Q: What is the target, and what design do we start from?

A: The target is an IS200/IS605 family transposase from Cyanophyceae, and the binder is an 85-residue minibinder. Every structure and binding outcome here comes from computation, and none from measurement.

Q: These are the two chains.

Target: MSTSIRYFAHTVSLIKIHIVFVTKYRHPVITGDIEEDIKDLIKGICEKNDCILEDAKADLGANDHIHLLIDLAPKVSISKLCNTLKTVTSREIRKRYAKELAPYYWKPVFWKRGFSAVSCGGASLSVLKQYIENQGYDD

Starting design: DDEFDLTEEEQKAYNERLEAKARKMGALRVYKKARRKNKELNDRLLEAREAGASPERLERLKDILASRDDVLFEIMQEALEEAAQ

How do they sit together?

A: The binder uses its second and third helices. On the second, Arg35 forms salt bridges with target Asp59 and Asp64, while Leu46 and Arg49 reach the target loop holding Tyr104 and Trp106. On the third, Lys62 lies against target Tyr25 and Trp106, Asp69 and Leu72 meet target Arg26, and Phe73, Met76 and Gln77 rest on the target's strands.

Q: The first step mutates the binder's Lys32 to Glu, Leu46 to Glu and Asp69 to Asn. What happens?

A: Computed binding goes down sharply, and the binder has no reliable placement. Lys32 pairs with target Asp138, Leu46 touches target Tyr104, and Asp69 pairs with target Arg26. Reversing a charge, charging a hydrophobic contact and neutralizing a salt bridge could each hurt, but their effects cannot be separated. The start remains the working design.

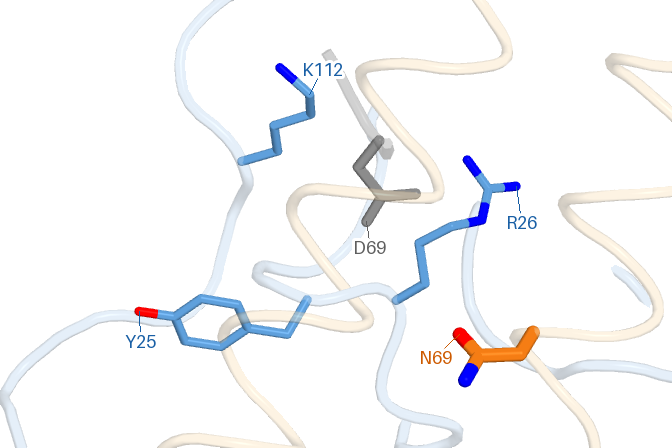
Asp69 to Asn, overlaid on the earlier pose near target Tyr25, Arg26 and Lys112, with the old side chain gray, the new one orange and target residues blue. Only one of the repeated predictions is pictured each time, with dashes for its possible hydrogen bonds; a bond that most other predictions lack is treated as absent in the text.

Q: What about Leu28 to Tyr, Phe73 to Ile and Ala83 to Asp?

A: The variant ranks far worse, with an uncertain pose, and is dropped. Leu28 contacts target Tyr131, Ala83 grazes target Leu128, and Phe73 covers target Val22 and the stretch from Lys112 to Ser116. A shorter, branched isoleucine may fit that patch poorly, though either other mutation could be responsible.

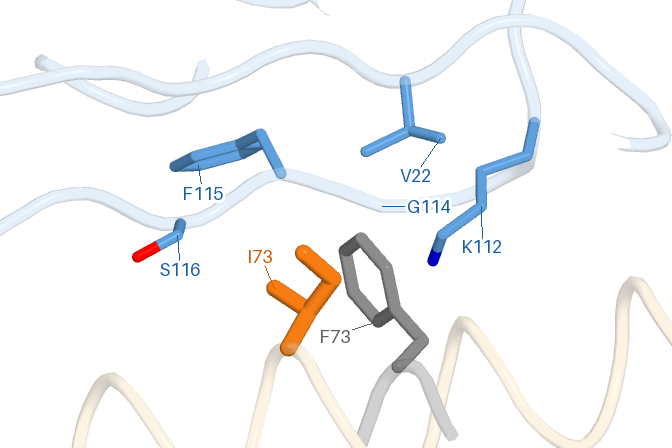
Phe73 to Ile, with target Val22, Lys112, Phe115 and Ser116.

Q: And Arg49 to Glu alone?

A: It is predicted to destabilize the complex severely, leaving no dependable pose. Arg49, on the second helix, hydrogen-bonds to the backbone of target Pro103 and lies against Trp106. Glutamate cannot donate that bond and probably makes a poorer partner for an aromatic ring, so arginine stays.

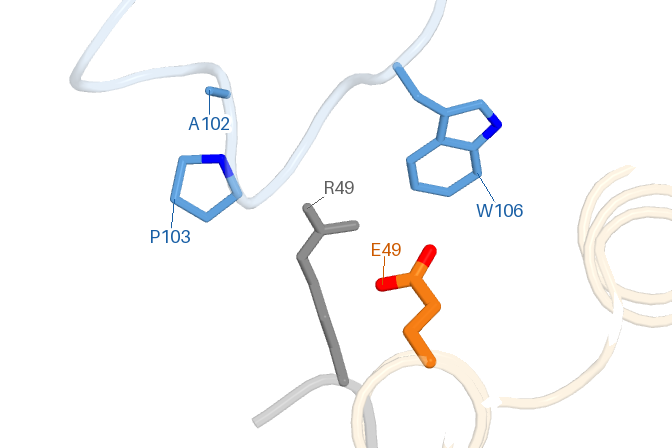
Arg49 to Glu, beside target Pro103 and Trp106.

Q: How does Leu72 to Ala fare?

A: This is expected to be a much weaker binder, and its position is unresolved. Leu72 rests against target Arg26, whose long side chain offers nonpolar surface as well as charge. Alanine probably leaves a gap there, and leucine is kept.

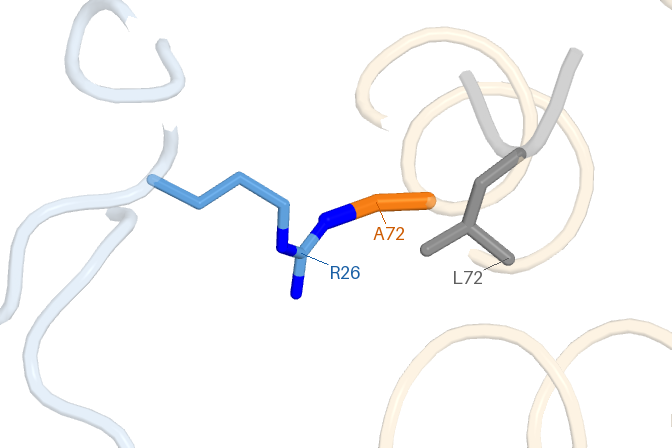
Leu72 to Ala, next to target Arg26.

Q: What does Arg35 to Gln do?

A: It is predicted to be neutral. Arg35 pairs with target Asp59 and Asp64 but sits near the like charge of target Arg26. Glutamine hydrogen-bonds to the same aspartates and touches target Ala62; elsewhere, binder Asn42 gains contact with target His27, and binder Asp69 with target Lys112. Lost attraction and relieved repulsion may roughly cancel. The working design is unchanged.

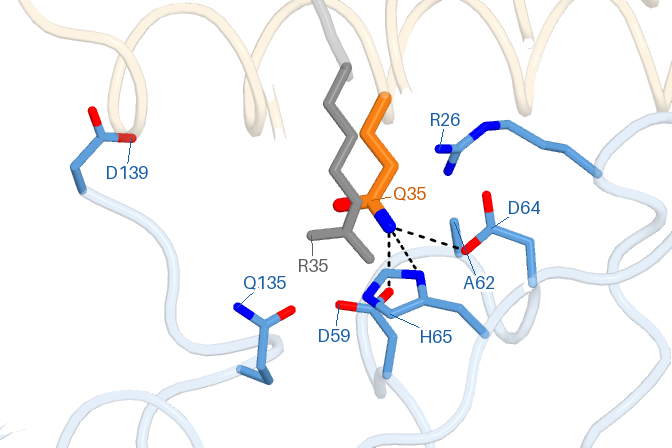
Arg35 to Gln, among target Arg26, Asp59, Ala62 and Asp64.

Q: Suppose Arg35 goes to Lys, with Leu58 to Phe?

A: The pair ranks worse and is set aside, without a trustworthy pose. Lysine keeps the positive charge near target Arg26 while offering the aspartates fewer hydrogen-bonding options. Leu58 has no stable target contact to lose, but added bulk could matter, so the cause is open.

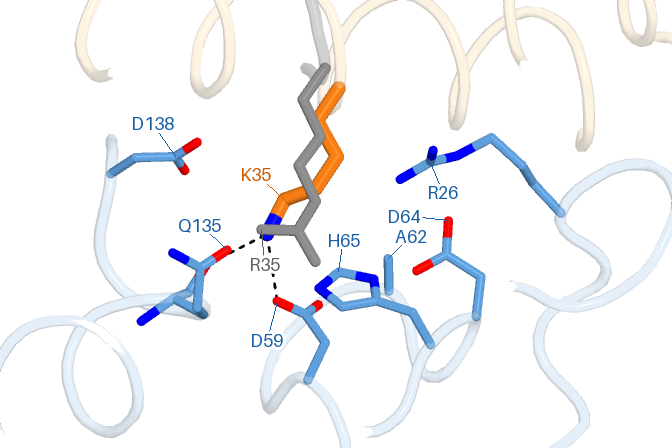
Arg35 to Lys, near target Arg26, Asp59 and Asp64.

Q: What about Arg49 to Ile?

A: Computed binding goes down, though less than with glutamate, and the pose is again unclear. Isoleucine cannot hydrogen-bond to target Pro103 and has less reach along Trp106. Both replacements suggest that this site prefers arginine's long, positive side chain, which stays.

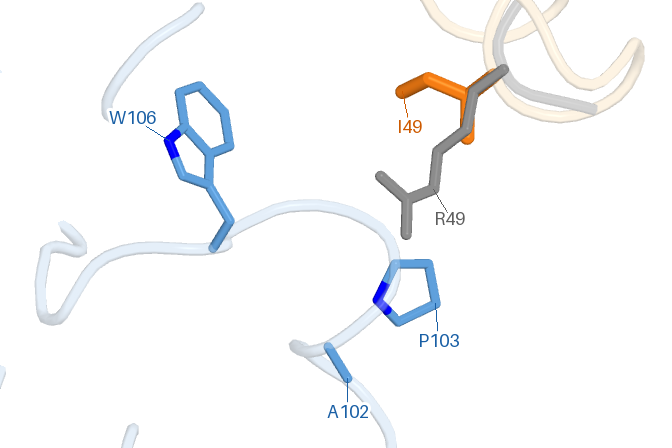
Arg49 to Ile, beside target Pro103 and Trp106.

Q: And Asp69 to Leu?

A: The mutation is predicted to be strongly deleterious, and no clear complex emerges. Leucine is close to aspartate in size but cannot form the salt bridge with target Arg26. That pairing probably helps locate the third helix, and Asp69 is retained.

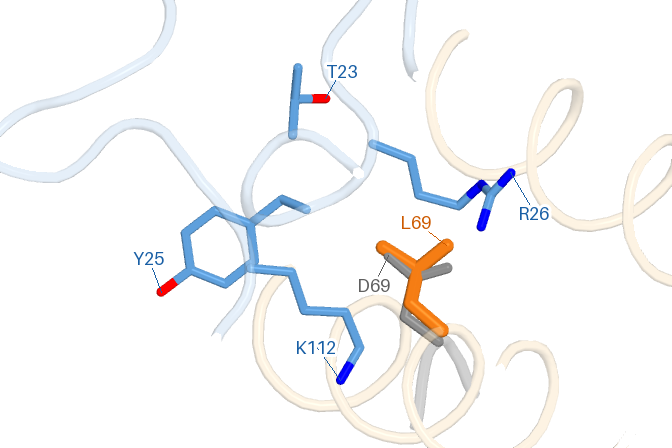
Asp69 to Leu, overlaid on the earlier pose near target Tyr25, Arg26 and Lys112.

Q: What comes of Arg35 to Phe with Leu72 to Ala?

A: The variant ranks far worse, cannot be placed reliably and is discarded. Phenylalanine gives up the salt bridges to the target aspartates, and alanine trims the contact with target Arg26. Leu72 to Ala does comparable damage alone, so this says little about a ring at position 35.

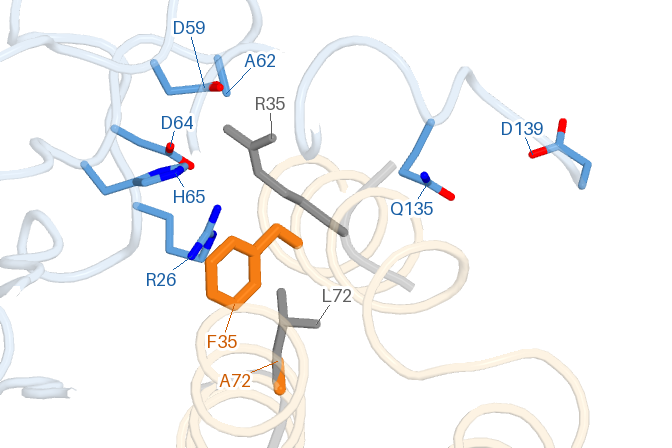
Arg35 to Phe and Leu72 to Ala, around target Arg26, Asp59 and Asp64.

Q: How about Leu45 to Pro and Leu58 to Met?

A: Computed binding falls steeply, with no settled pose, and neither is kept. Leu45 only brushes target His27, and Leu58 has no lasting target contact. Proline lacks the backbone hydrogen a helix needs, so distortion of the second helix is a plausible cause, though it is not isolated.

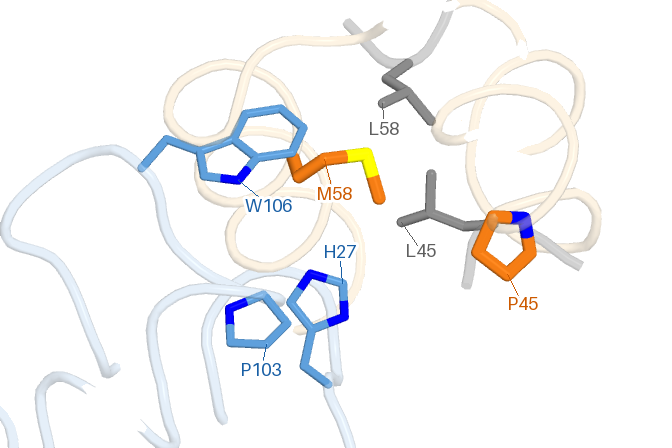
Leu45 to Pro and Leu58 to Met, overlaid on the earlier pose near target His27, Pro103 and Trp106.

Q: Next come Arg35 to Tyr, Asn38 to Phe and Lys62 to Met. What is the result?

A: This is expected to be a much stronger binder, and it becomes the working design. Tyr35 lies against target Arg26 and hydrogen-bonds to Asp64, without arginine's charge conflict. Phe38 meets target Tyr25 and Arg26, where asparagine had no regular partner. Met62 keeps lysine's contacts with target Tyr25 and Trp106, now uncharged.

Binder Lys39 also gains a bond to the backbone of target Arg26 and a salt bridge with Asp64, while binder Asp69 adds contact with target Lys112. Aromatic rings suit both tyrosine and arginine neighbors, which may explain the gain, but the credit belongs to the mutations as a set.

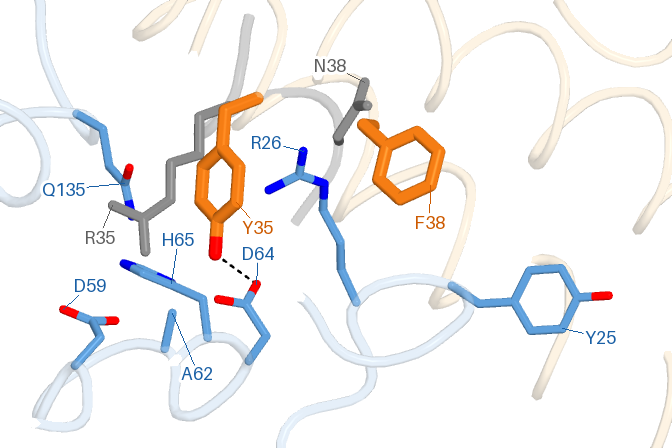
Arg35 to Tyr and Asn38 to Phe, with target Tyr25, Arg26 and Asp64.

Q: From there, what about Phe73 to Asp and Leu80 to Tyr?

A: They are predicted to destabilize the complex greatly, and its arrangement becomes doubtful. Aspartate would bring a charge to the patch around target Val22 and Phe115, while tyrosine may crowd the spot where Leu80 meets target His18 and Ile132. Either could be costly, and neither carries forward.

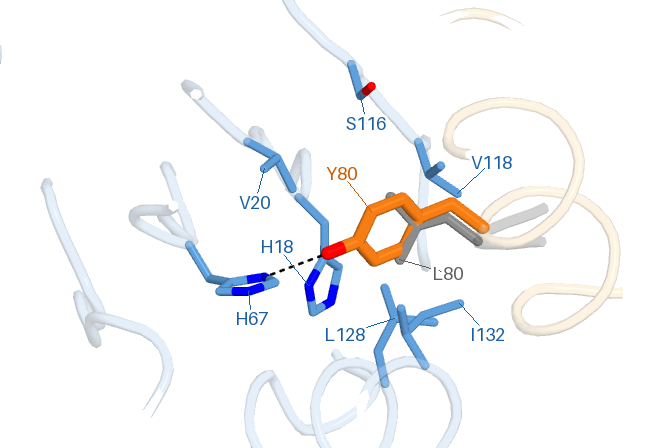
Leu80 to Tyr, near target His18, Val118 and Ile132.

Q: And Glu40 to Lys?

A: It ranks better and joins the working design. Neither residue makes a persistent target contact from this spot on the second helix, so the contacts do not explain the gain.

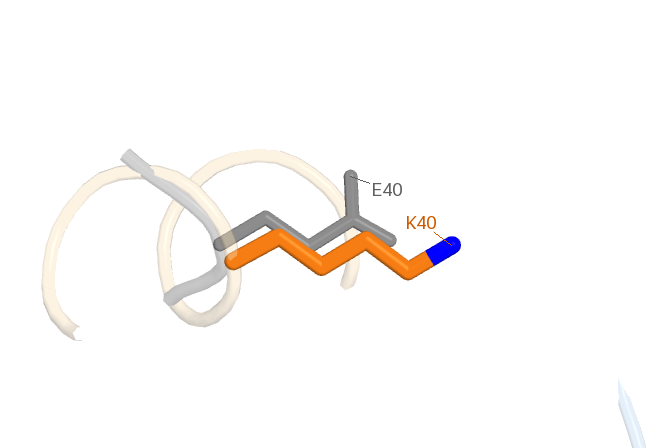
Glu40 to Lys, with no target residue close enough to draw.

Q: What happens with Leu28 to Phe and Tyr35 to Gln?

A: Computed binding goes down a long way, so both are rejected. Phe28 keeps the contact with target Tyr131 but loses the one leucine now makes with Ile132. Gln35 only skims target Arg26, Ala62 and Asp64, without tyrosine's hydrogen bond, and binder Lys39 loses its bond to the target backbone. Glutamine matches the original arginine but may fall short of tyrosine, although Phe28 could share the blame.

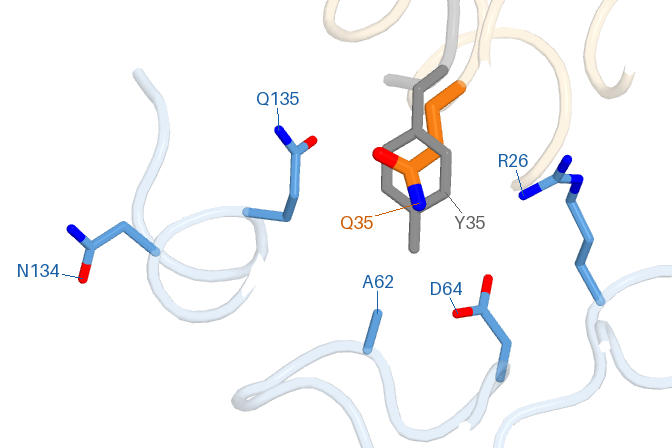
Tyr35 to Gln, by target Arg26, Ala62 and Asp64.

Q: How do Ala66 to Asp and Phe73 to Met fare?

A: Together they are predicted to be beneficial, and both enter the working design. Ala66 hardly reaches target Tyr25, whereas Asp66 forms salt bridges with target Lys24 and Lys112, plus a backbone hydrogen bond to the latter. Met73 still covers target Val22, Lys112 and Phe115, though not Ser116. Binder Asn42 gains contact with target Tyr25, and binder Arg49 loses its bond to target Pro103, which thus seems dispensable here. The new charge pairing is an appealing explanation, but the mutations arrive together.

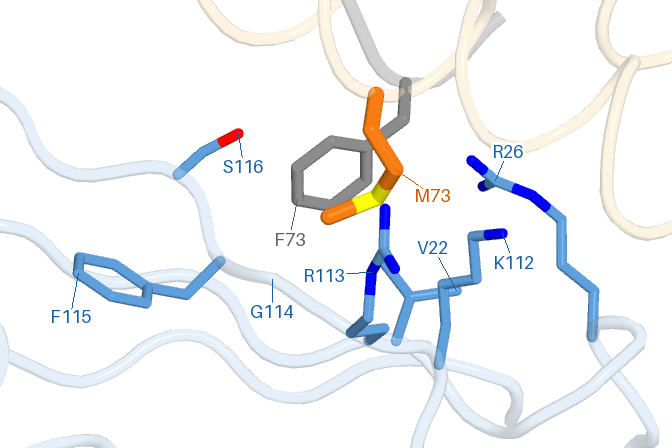
Phe73 to Met, against target Val22, Lys112, Phe115 and Ser116.

Q: What if Asp66 then goes to Gln?

A: The result is expected to be a weaker binder. Glutamine hydrogen-bonds to target Lys24 but loses the salt bridges and the bond to Lys112, despite a new contact between binder Leu58 and target Trp106. This supports a role for negative charge between the lysines, and Asp66 stays.

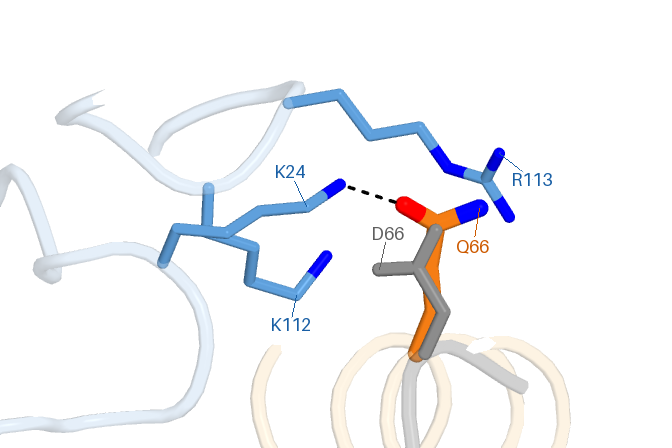
Asp66 to Gln, near target Lys24, Lys112 and Arg113.

Q: And Leu65 to Trp, on the third helix?

A: It ranks far worse. Tryptophan touches target Tyr25 as leucine does, but binder Phe38 and Asn42 both lose their packing against that ring. The bulky indole probably disturbs a shared fit, and the return of binder Arg49's bond to target Pro103 does not compensate. Leucine remains.

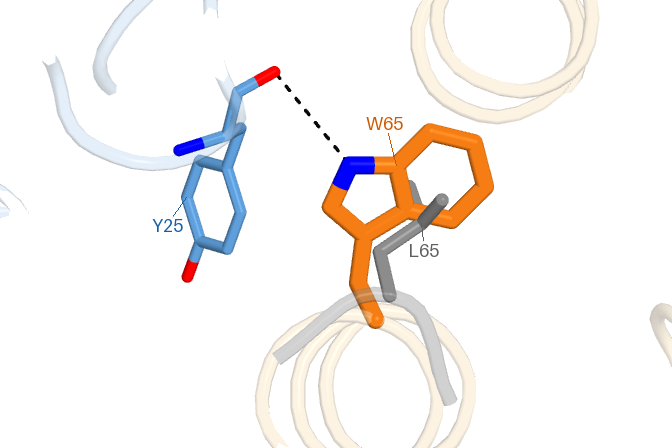
Leu65 to Trp, beside target Tyr25.

Q: What does Leu45 to Ile do?

A: It is predicted to be deleterious and is not adopted. Leu45 now contacts target Trp106; isoleucine loses that contact, and binder Asn42 no longer lies against target Tyr25. The side chains are isomers, so branching nearer the backbone probably spoils the reach or the local helix fit.

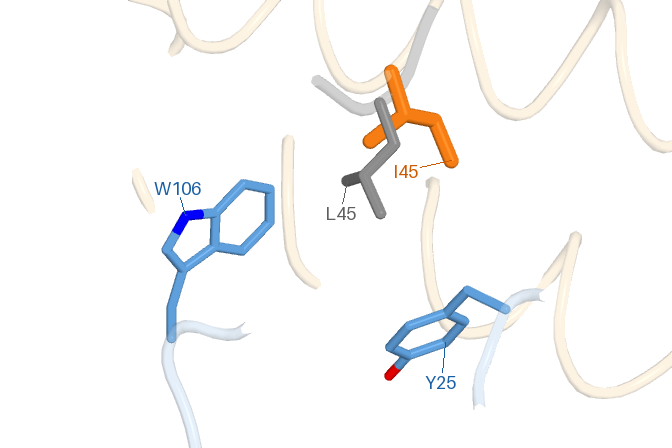
Leu45 to Ile, near target Tyr25 and Trp106.

Q: And Asn42 to Ser?

A: Computed binding goes up, and serine is kept. It preserves asparagine's hydrogen bonds to target His27 and the backbone of Tyr25. It gives up packing against Tyr25, but binder Leu45 gains that contact, suggesting that the smaller side chain lets its hydrophobic neighbor settle closer.

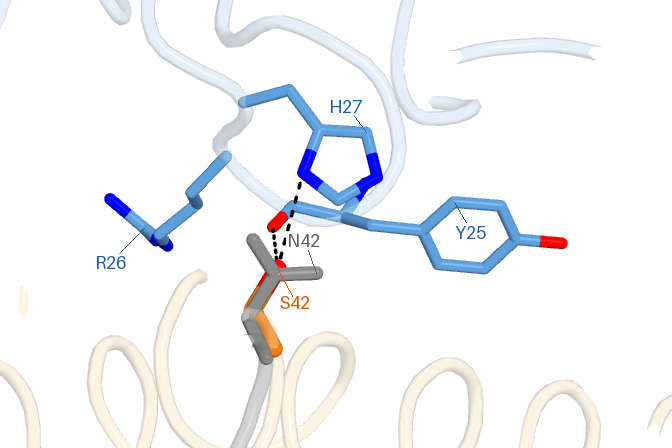
Asn42 to Ser, with target Tyr25, Arg26 and His27.

Q: Which design is best overall?

A: The one from that step, which ranks far better than the start and has a confidently predicted interface. It carries Arg35 to Tyr, Asn38 to Phe, Glu40 to Lys, Asn42 to Ser, Lys62 to Met, Ala66 to Asp and Phe73 to Met.

Final design: DDEFDLTEEEQKAYNERLEAKARKMGALRVYKKAYRKFKKLSDRLLEAREAGASPERLERLMDILDSRDDVLMEIMQEALEEAAQ

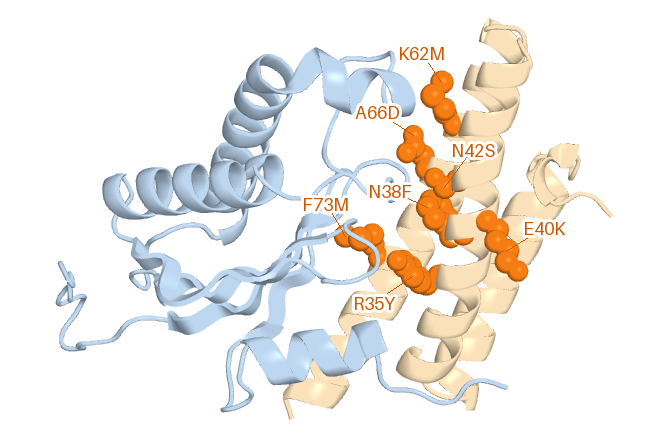
The whole final complex, with the target pale blue, the binder pale orange and side chains that differ from the start as orange spheres.

Q: So what does this target want from a binder?

A: The predictions favor a close fit around the target's loop from Lys24 to His27. On the binder, that means aromatic Tyr35 and Phe38 and uncharged Met62, favored as a group, a small hydrogen-bonding residue at 42, and leucines at 45, 65 and 72. They favor acids at binder positions 66 and 69, facing target Lys24, Lys112 and Arg26, and arginine at 49 against target Trp106. Lys40 is preferred for reasons the contacts leave open. The best design also keeps nonpolar side chains at 73 and 80 over the target's strands, though neither position is tested alone.

The predictions argue against removing those acids, shrinking Leu72, replacing Arg49 with glutamate or isoleucine, and putting tryptophan at 65 or isoleucine at 45, and probably against proline within the second helix. Around target Tyr25 and Trp106, they favor a matching shape over added bulk.